Redesigning a nanobody against a PqqD family protein

The target, a PqqD family protein from Alphaproteobacteria: MLDLSTVVKKSAAQVSCVLNEEVAVLNVERALYFGLQGVGAFVWDRLEEPSTVAALCDAVLEEFDVPPEVCRRDVMAFLDSLSEAGLVDFVSA

The starting nanobody: QVQLVESGGGLVQTGGSLRLSCAASGRTSSINIIGWFRQAPGKEREFVSSILRAFGATFYANSVKGRFTISRDNAKNTVYLQMNSLKAEDTAVYYCAADLRRGVDPFEPENYDYWGQGTQVTVSS

Predicted structure:
Amino acid sequence: MLDLSTVVKKSAAQVSCVLNEEVAVLNVERALYFGLQGVGAFVWDRLEEPSTVAALCDAVLEEFDVPPEVCRRDVMAFLDSLSEAGLVDFVSA
Amino acid sequence: QVQLVESGGGLVQTGGSLRLSCAASGRTSSINIIGWFRQAPGKEREFVSSILRAFGATFYANSVKGRFTISRDNAKNTVYLQMNSLKAEDTAVYYCAADLRRGVDPFEPENYDYWGQGTQVTVSS
């Protein structure tokens, strides 16, 4: 389902801003807020433009000292959670 | 299977602090998310905070952001909720919940398969 070629983009149903180096995200349809920090905030920022899962993983590997397999596992799990929370959409490549 | 046991609840005055613990046992290496929910009398269970296995990414309800901190000790299979600057509206039974699936909506209690018994937190003015 989700693979390295999947394109990820921010949902039209979210609004976000940066506050004190955190990303505050509102799901407009659910009126729920969440804060993202660390790697999660970094990934969210890289989605200013639609990006493939592979590109997001590459960006994380360049910025953070993590093993590539851990990076792929965690990026994919994170994006799946954001999709289920209505914050991102997946587009087939 | 996974079992969750909460502890650390109690009576505290407004402005005080408590630290809740959620000890996990069983198939703990398969847990992808652990979260805290709370339920006040006559209200629905509401999301408080969660922590993903992925990057240790954390989520917070807006009502607790800046006051509550979720953290994880993997060696002890325990997740903590540090609650500071407590208010009367924080009074509730606090539940720990976990799920093994990837991609769980962290805010929806129905998406968590495993639940603890709850621990009472009472904030008096």

The site combines helical target residues (V39, G40 and much of R73 to A85) with a strand from A31 to L36, flanked by loop residues R30 and Q37. The nanobody meets it with CDR2 and CDR3. Numbering is sequential along each chain, with no antibody scheme. All structures and binding outcomes here are computed predictions, not assay measurements.

Each round makes substitutions in the parent sequence, the best nanobody so far, and is compared with it.

Is the F55T, T58D variant predicted to bind more tightly or more loosely? Result: Much more loosely, with no reliable pose. In the parent, CDR2's F55 rests against target V39, D74 and V75, while T58 grazes target G35. Small, polar threonine probably cannot replace the ring.

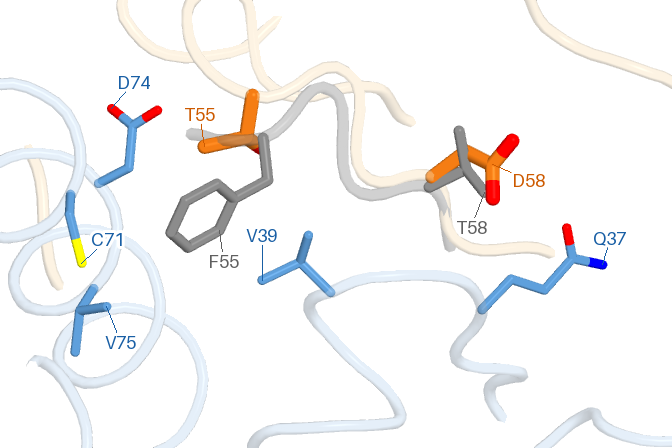
F55T and T58D overlaid on the parent's pose near target Q37, V39 and D74, with old side chains gray, new ones orange and target residues blue. Dashes in these pictures mark polar contacts in a single prediction; some don't hold up in repeat predictions, and the text doesn't count them.

Do F55I and D105Y increase or decrease predicted binding? Result: They decrease it sharply, and the pose is uncertain. Isoleucine is hydrophobic but shorter than phenylalanine, and tyrosine cannot keep the salt bridge from CDR3's D105 to target R30.

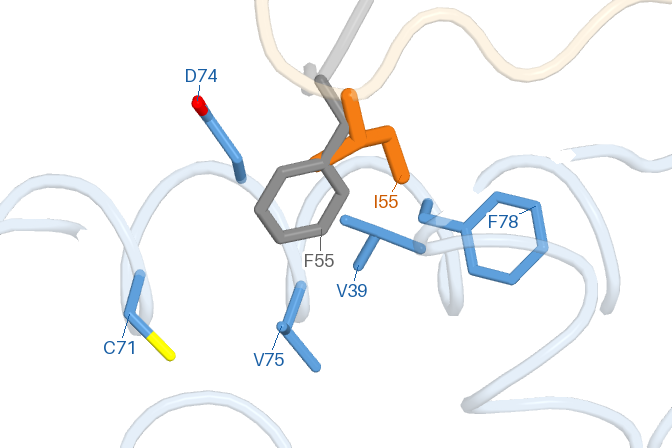
F55I beside target V39, D74 and V75.

Could F55L with D105N boost binding? Result: No, predicted binding falls, without a dependable pose. These gentler substitutions still remove the same ring and charge.

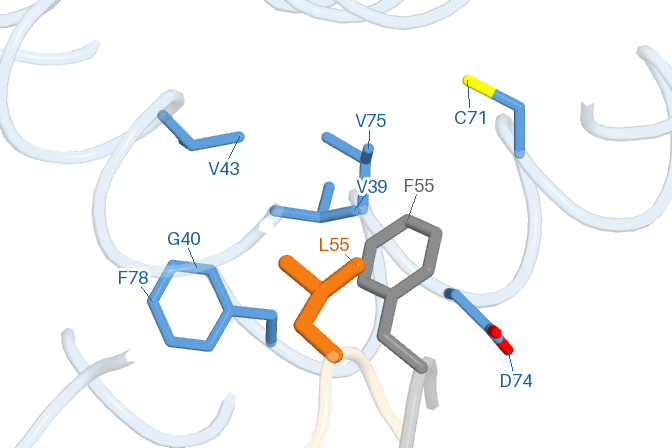
F55L among target V39, V75 and F78.

Is the R53D, V104M variant a tighter or looser binder in the model? Result: Looser, with an unresolved pose. CDR2's R53 sits near target R73, a like charge, and CDR3's V104 brushes target S81 and E84. Reversing the charge looks sensible, and the contacts do not explain the loss.

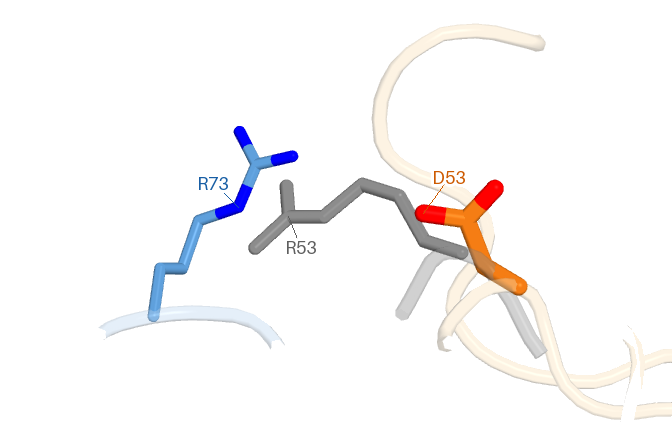
R53D near target R73.

Does predicted binding rise or fall with A54D and F107Y? Result: It falls steeply, and no pose is trustworthy. CDR2's A54 lies against target D74 and F78, where aspartate would plausibly be repelled. CDR3's F107 covers target L32 and F34, greasy surroundings for a new hydroxyl.

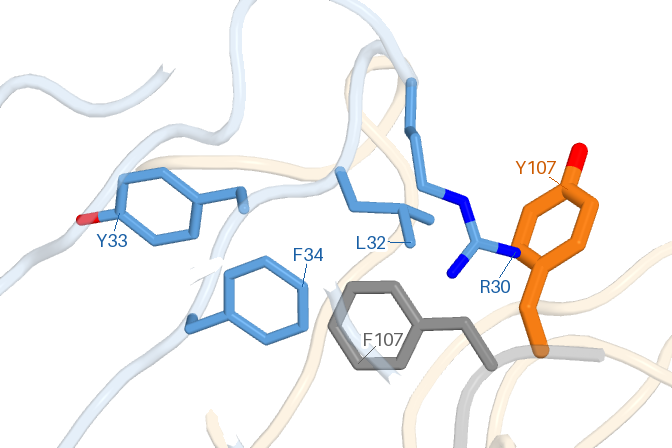
F107Y beside target L32 and F34.

Could A57P and G103S strengthen binding? Result: No, the model predicts a large loss and cannot settle on a pose. CDR2's A57 touches target F78, and CDR3's G103 skims target D80, S81 and E84. Both substitutions restrict the backbone, which may distort the loops.

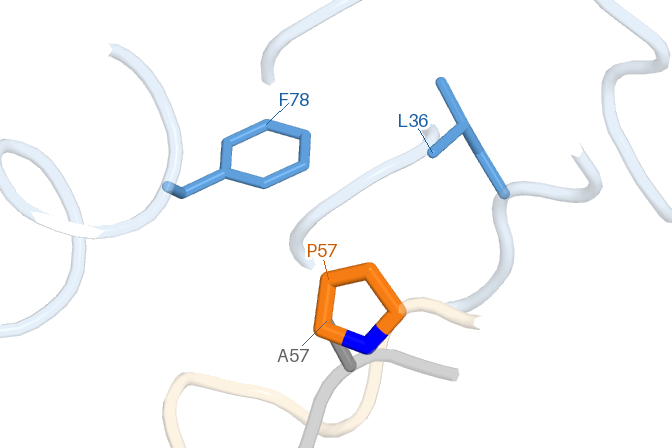
A57P near target L36 and F78.

Do A57W and E108D make predicted binding tighter or looser? Result: Far looser, with the placement in doubt. Tryptophan may be too bulky where alanine meets target F78, and aspartate shortens the CDR3 side chain that pairs with target R30.

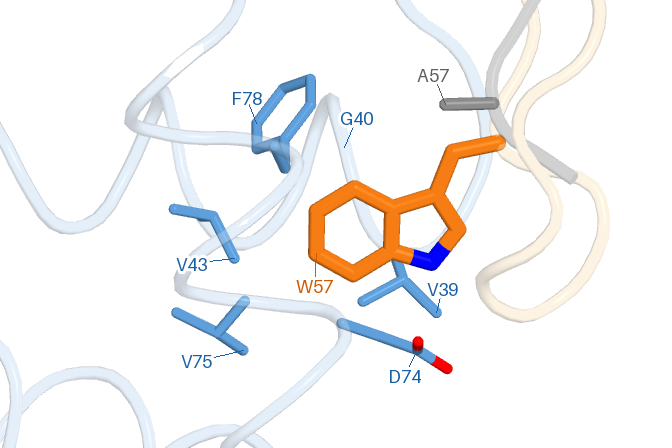
A57W near target V39, V75 and F78.

How do F55M and R102M change predicted binding? Result: They decrease it. Binder M55 keeps the ring's partners and also reaches target G40, V43 and F78. In CDR3, M102 still leans on target A77 but loses arginine's salt bridge to D80. The missing charge or the missing ring could be responsible.

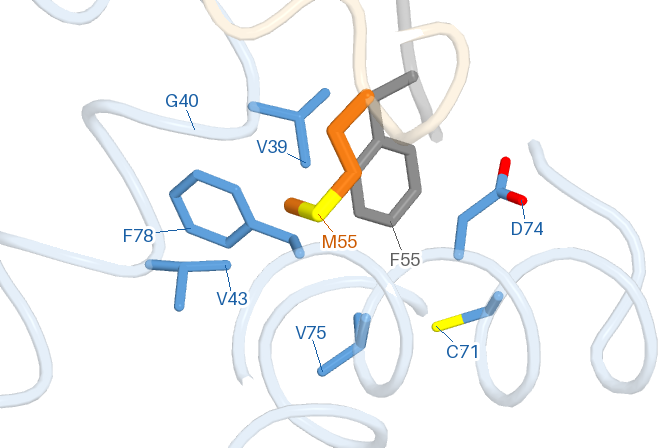
F55M among target V39, V43, V75 and F78.

Could R53A with R102W improve binding? Result: No, it is predicted to be much weaker, with no convincing pose. Alanine removes the like charge near target R73, but tryptophan puts a bulky, neutral ring where arginine pairs with target D80.

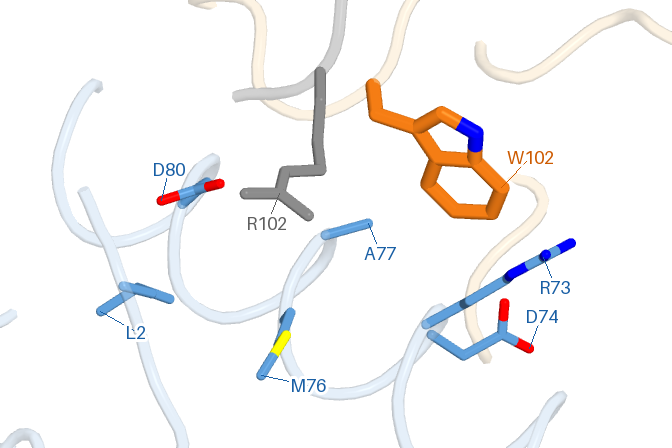
R102W near target A77 and D80.

Is the R53Q, D105G variant predicted to be tighter or looser? Result: Neither; it roughly matches the parent. Binder Q53 has no lasting target contact, and G105 gives up the bridge to target R30, only grazing E84. Either the effects cancel or neither matters much, which casts more suspicion on the F55 substitutions in rounds two and three.

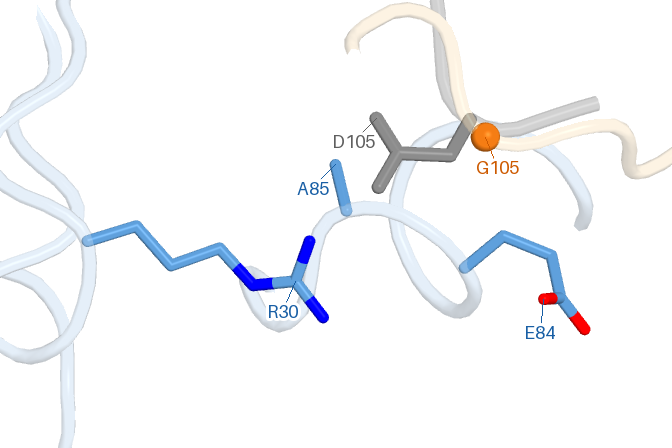
D105G near target R30 and E84.

Do L52F and F55R raise or lower predicted binding? Result: They lower it greatly, leaving the pose undetermined. Phenylalanine adds bulk where CDR2's L52 meets target S81, and arginine brings a charge to the target's valines, probably a poor match despite nearby D74.

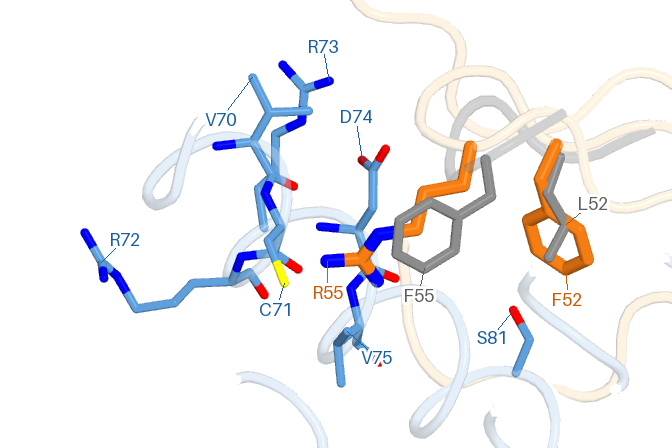
L52F and F55R overlaid on the parent's pose near target D74, V75 and S81.

Could F59S and E108P boost binding? Result: No, predicted binding stays about level. CDR2's S59 still touches target F34, as the ring does. Binder P108 loses the bridge to target R30, while binder A54 gains contact with target A77. Neither original side chain appears essential.

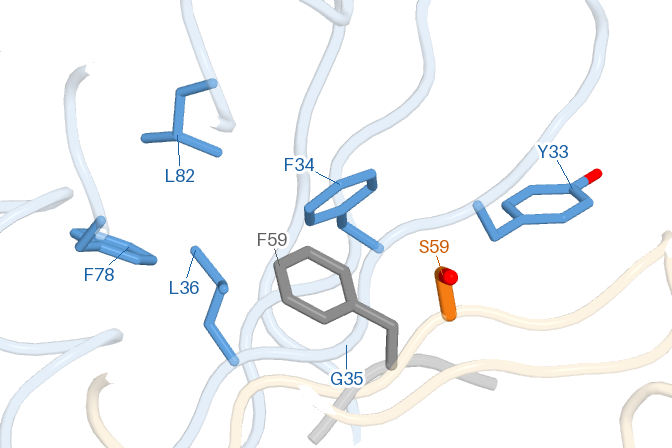
F59S beside target F34.

Is the A57G, T58Q variant expected to bind more tightly or more loosely? Result: More tightly, and it becomes the parent sequence. Binder G57 leaves target F78 and lightly contacts F34, G35 and L36, while binder Q58 forms a backbone-to-backbone hydrogen bond with target G35. Binder L52 gains target F34, though E108 loses its bridge to target R30. Glycine may let CDR2 settle against the strand, consistent with the losses involving proline and tryptophan, but neither substitution is tested alone.

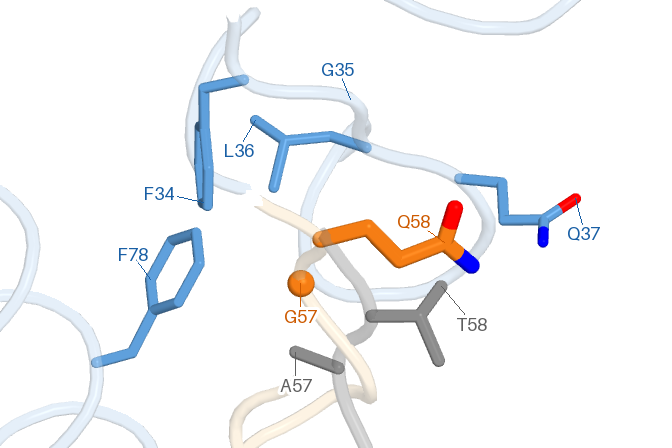
A57G and T58Q along target F34 to Q37.

What do L52E and D99L do to predicted binding? Result: They increase it, and both carry forward. Binder residue 52 shifts from target F34 and S81 to F78, while CDR3's residue 99 has no steady target contact before or after. Binder Q58 gains a hydrogen bond to target Q37, and R102 loses a contact with target M76. The new bond may help, but the contacts leave the gain largely unexplained.

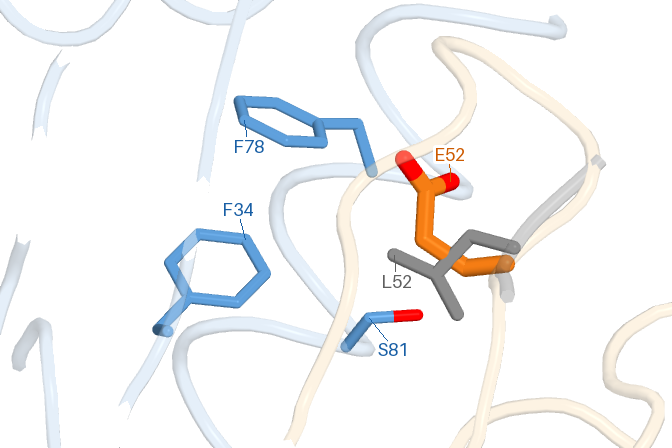
L52E near target F34, F78 and S81.

Could F55T with F59Y tighten binding? Result: No, the prediction is far weaker and the pose unreliable. In this parent, F55 nestles among target V39, G40, D74, V75 and F78, and F59 contacts target F34 and A85. Threonine at 55 is common to this round and the first, making it the likelier cause.

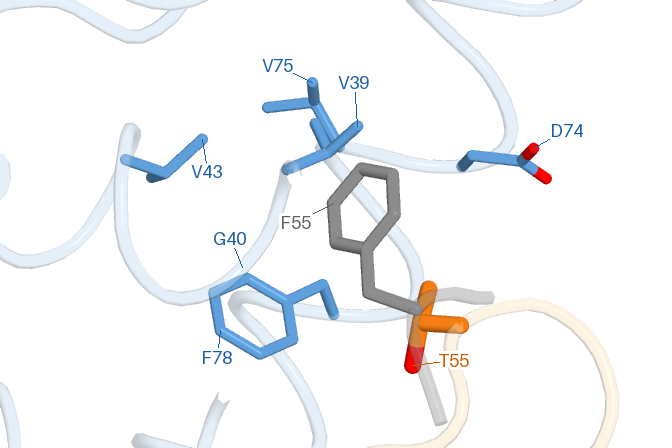
F55T overlaid on the parent's pose among target V39, V75 and F78.

Is the I33Y, R102K variant tighter or looser in the model? Result: Tighter, and both substitutions are kept. CDR1's I33 scarcely reaches target S81, whereas tyrosine packs against it and hydrogen-bonds to its backbone, its side chain and target E84. Binder K102 gives up arginine's packing and salt bridge, only brushing target D80 and E84. A backbone hydrogen bond to target E84 passes from binder D105 to G103, and binder A54 picks up target A77. The tyrosine's bonds plausibly drive the gain, though the pairing prevents firm credit.

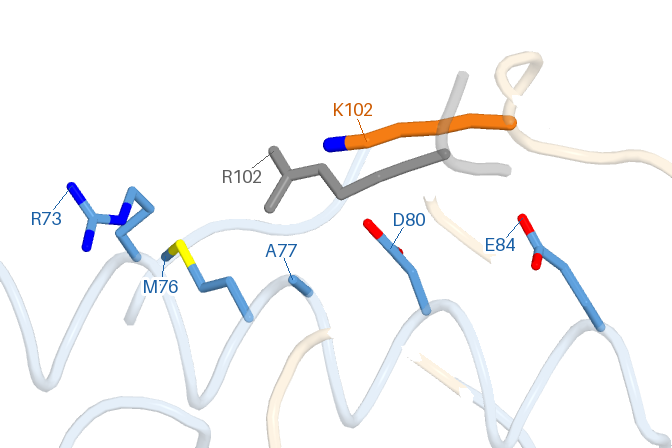
R102K near target A77, D80 and E84.

The best design carries I33Y, L52E, A57G, T58Q, D99L and R102K, and is predicted to bind far better than the start, with a confidently modelled interface.

Its sequence: QVQLVESGGGLVQTGGSLRLSCAASGRTSSINYIGWFRQAPGKEREFVSSIERAFGGQFYANSVKGRFTISRDNAKNTVYLQMNSLKAEDTAVYYCAALLRKGVDPFEPENYDYWGQGTQVTVSS

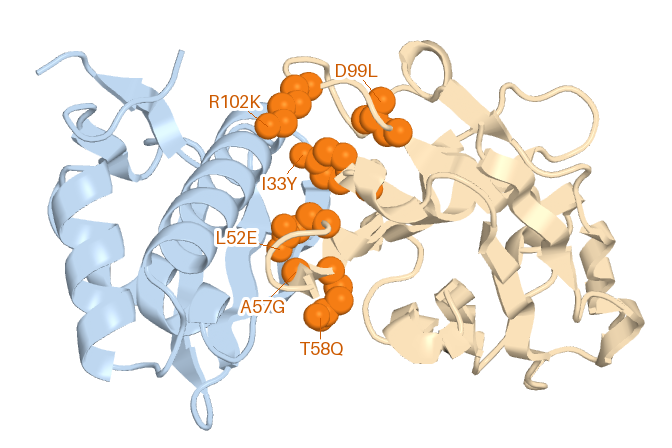
The final complex, with the target pale blue, the nanobody pale orange and substituted side chains as orange spheres.

What does this target want? The predictions favor phenylalanine at binder position 55, against target V39, V75 and F78, with small A54 beside it. Every variant replacing that ring fares worse, though each carries a second substitution. They also favor glycine at binder 57 and glutamine at 58, bonded to target G35 and Q37. In the final model, framework Y60 and N62 extend the backbone pairing to target Y33 and A31, while binder F47 and F107 cover target L32.

On the helix, the predictions favor a hydrogen-bonding aromatic at binder 33, facing target S81 and E84, along with glutamate at 52 and a positive residue at 102. Salt bridges to target R30 seem negotiable. The changes to avoid, judging from paired substitutions, are losing the ring at binder 55, putting proline or bulk at 57, placing an acid at 54 and making 102 hydrophobic.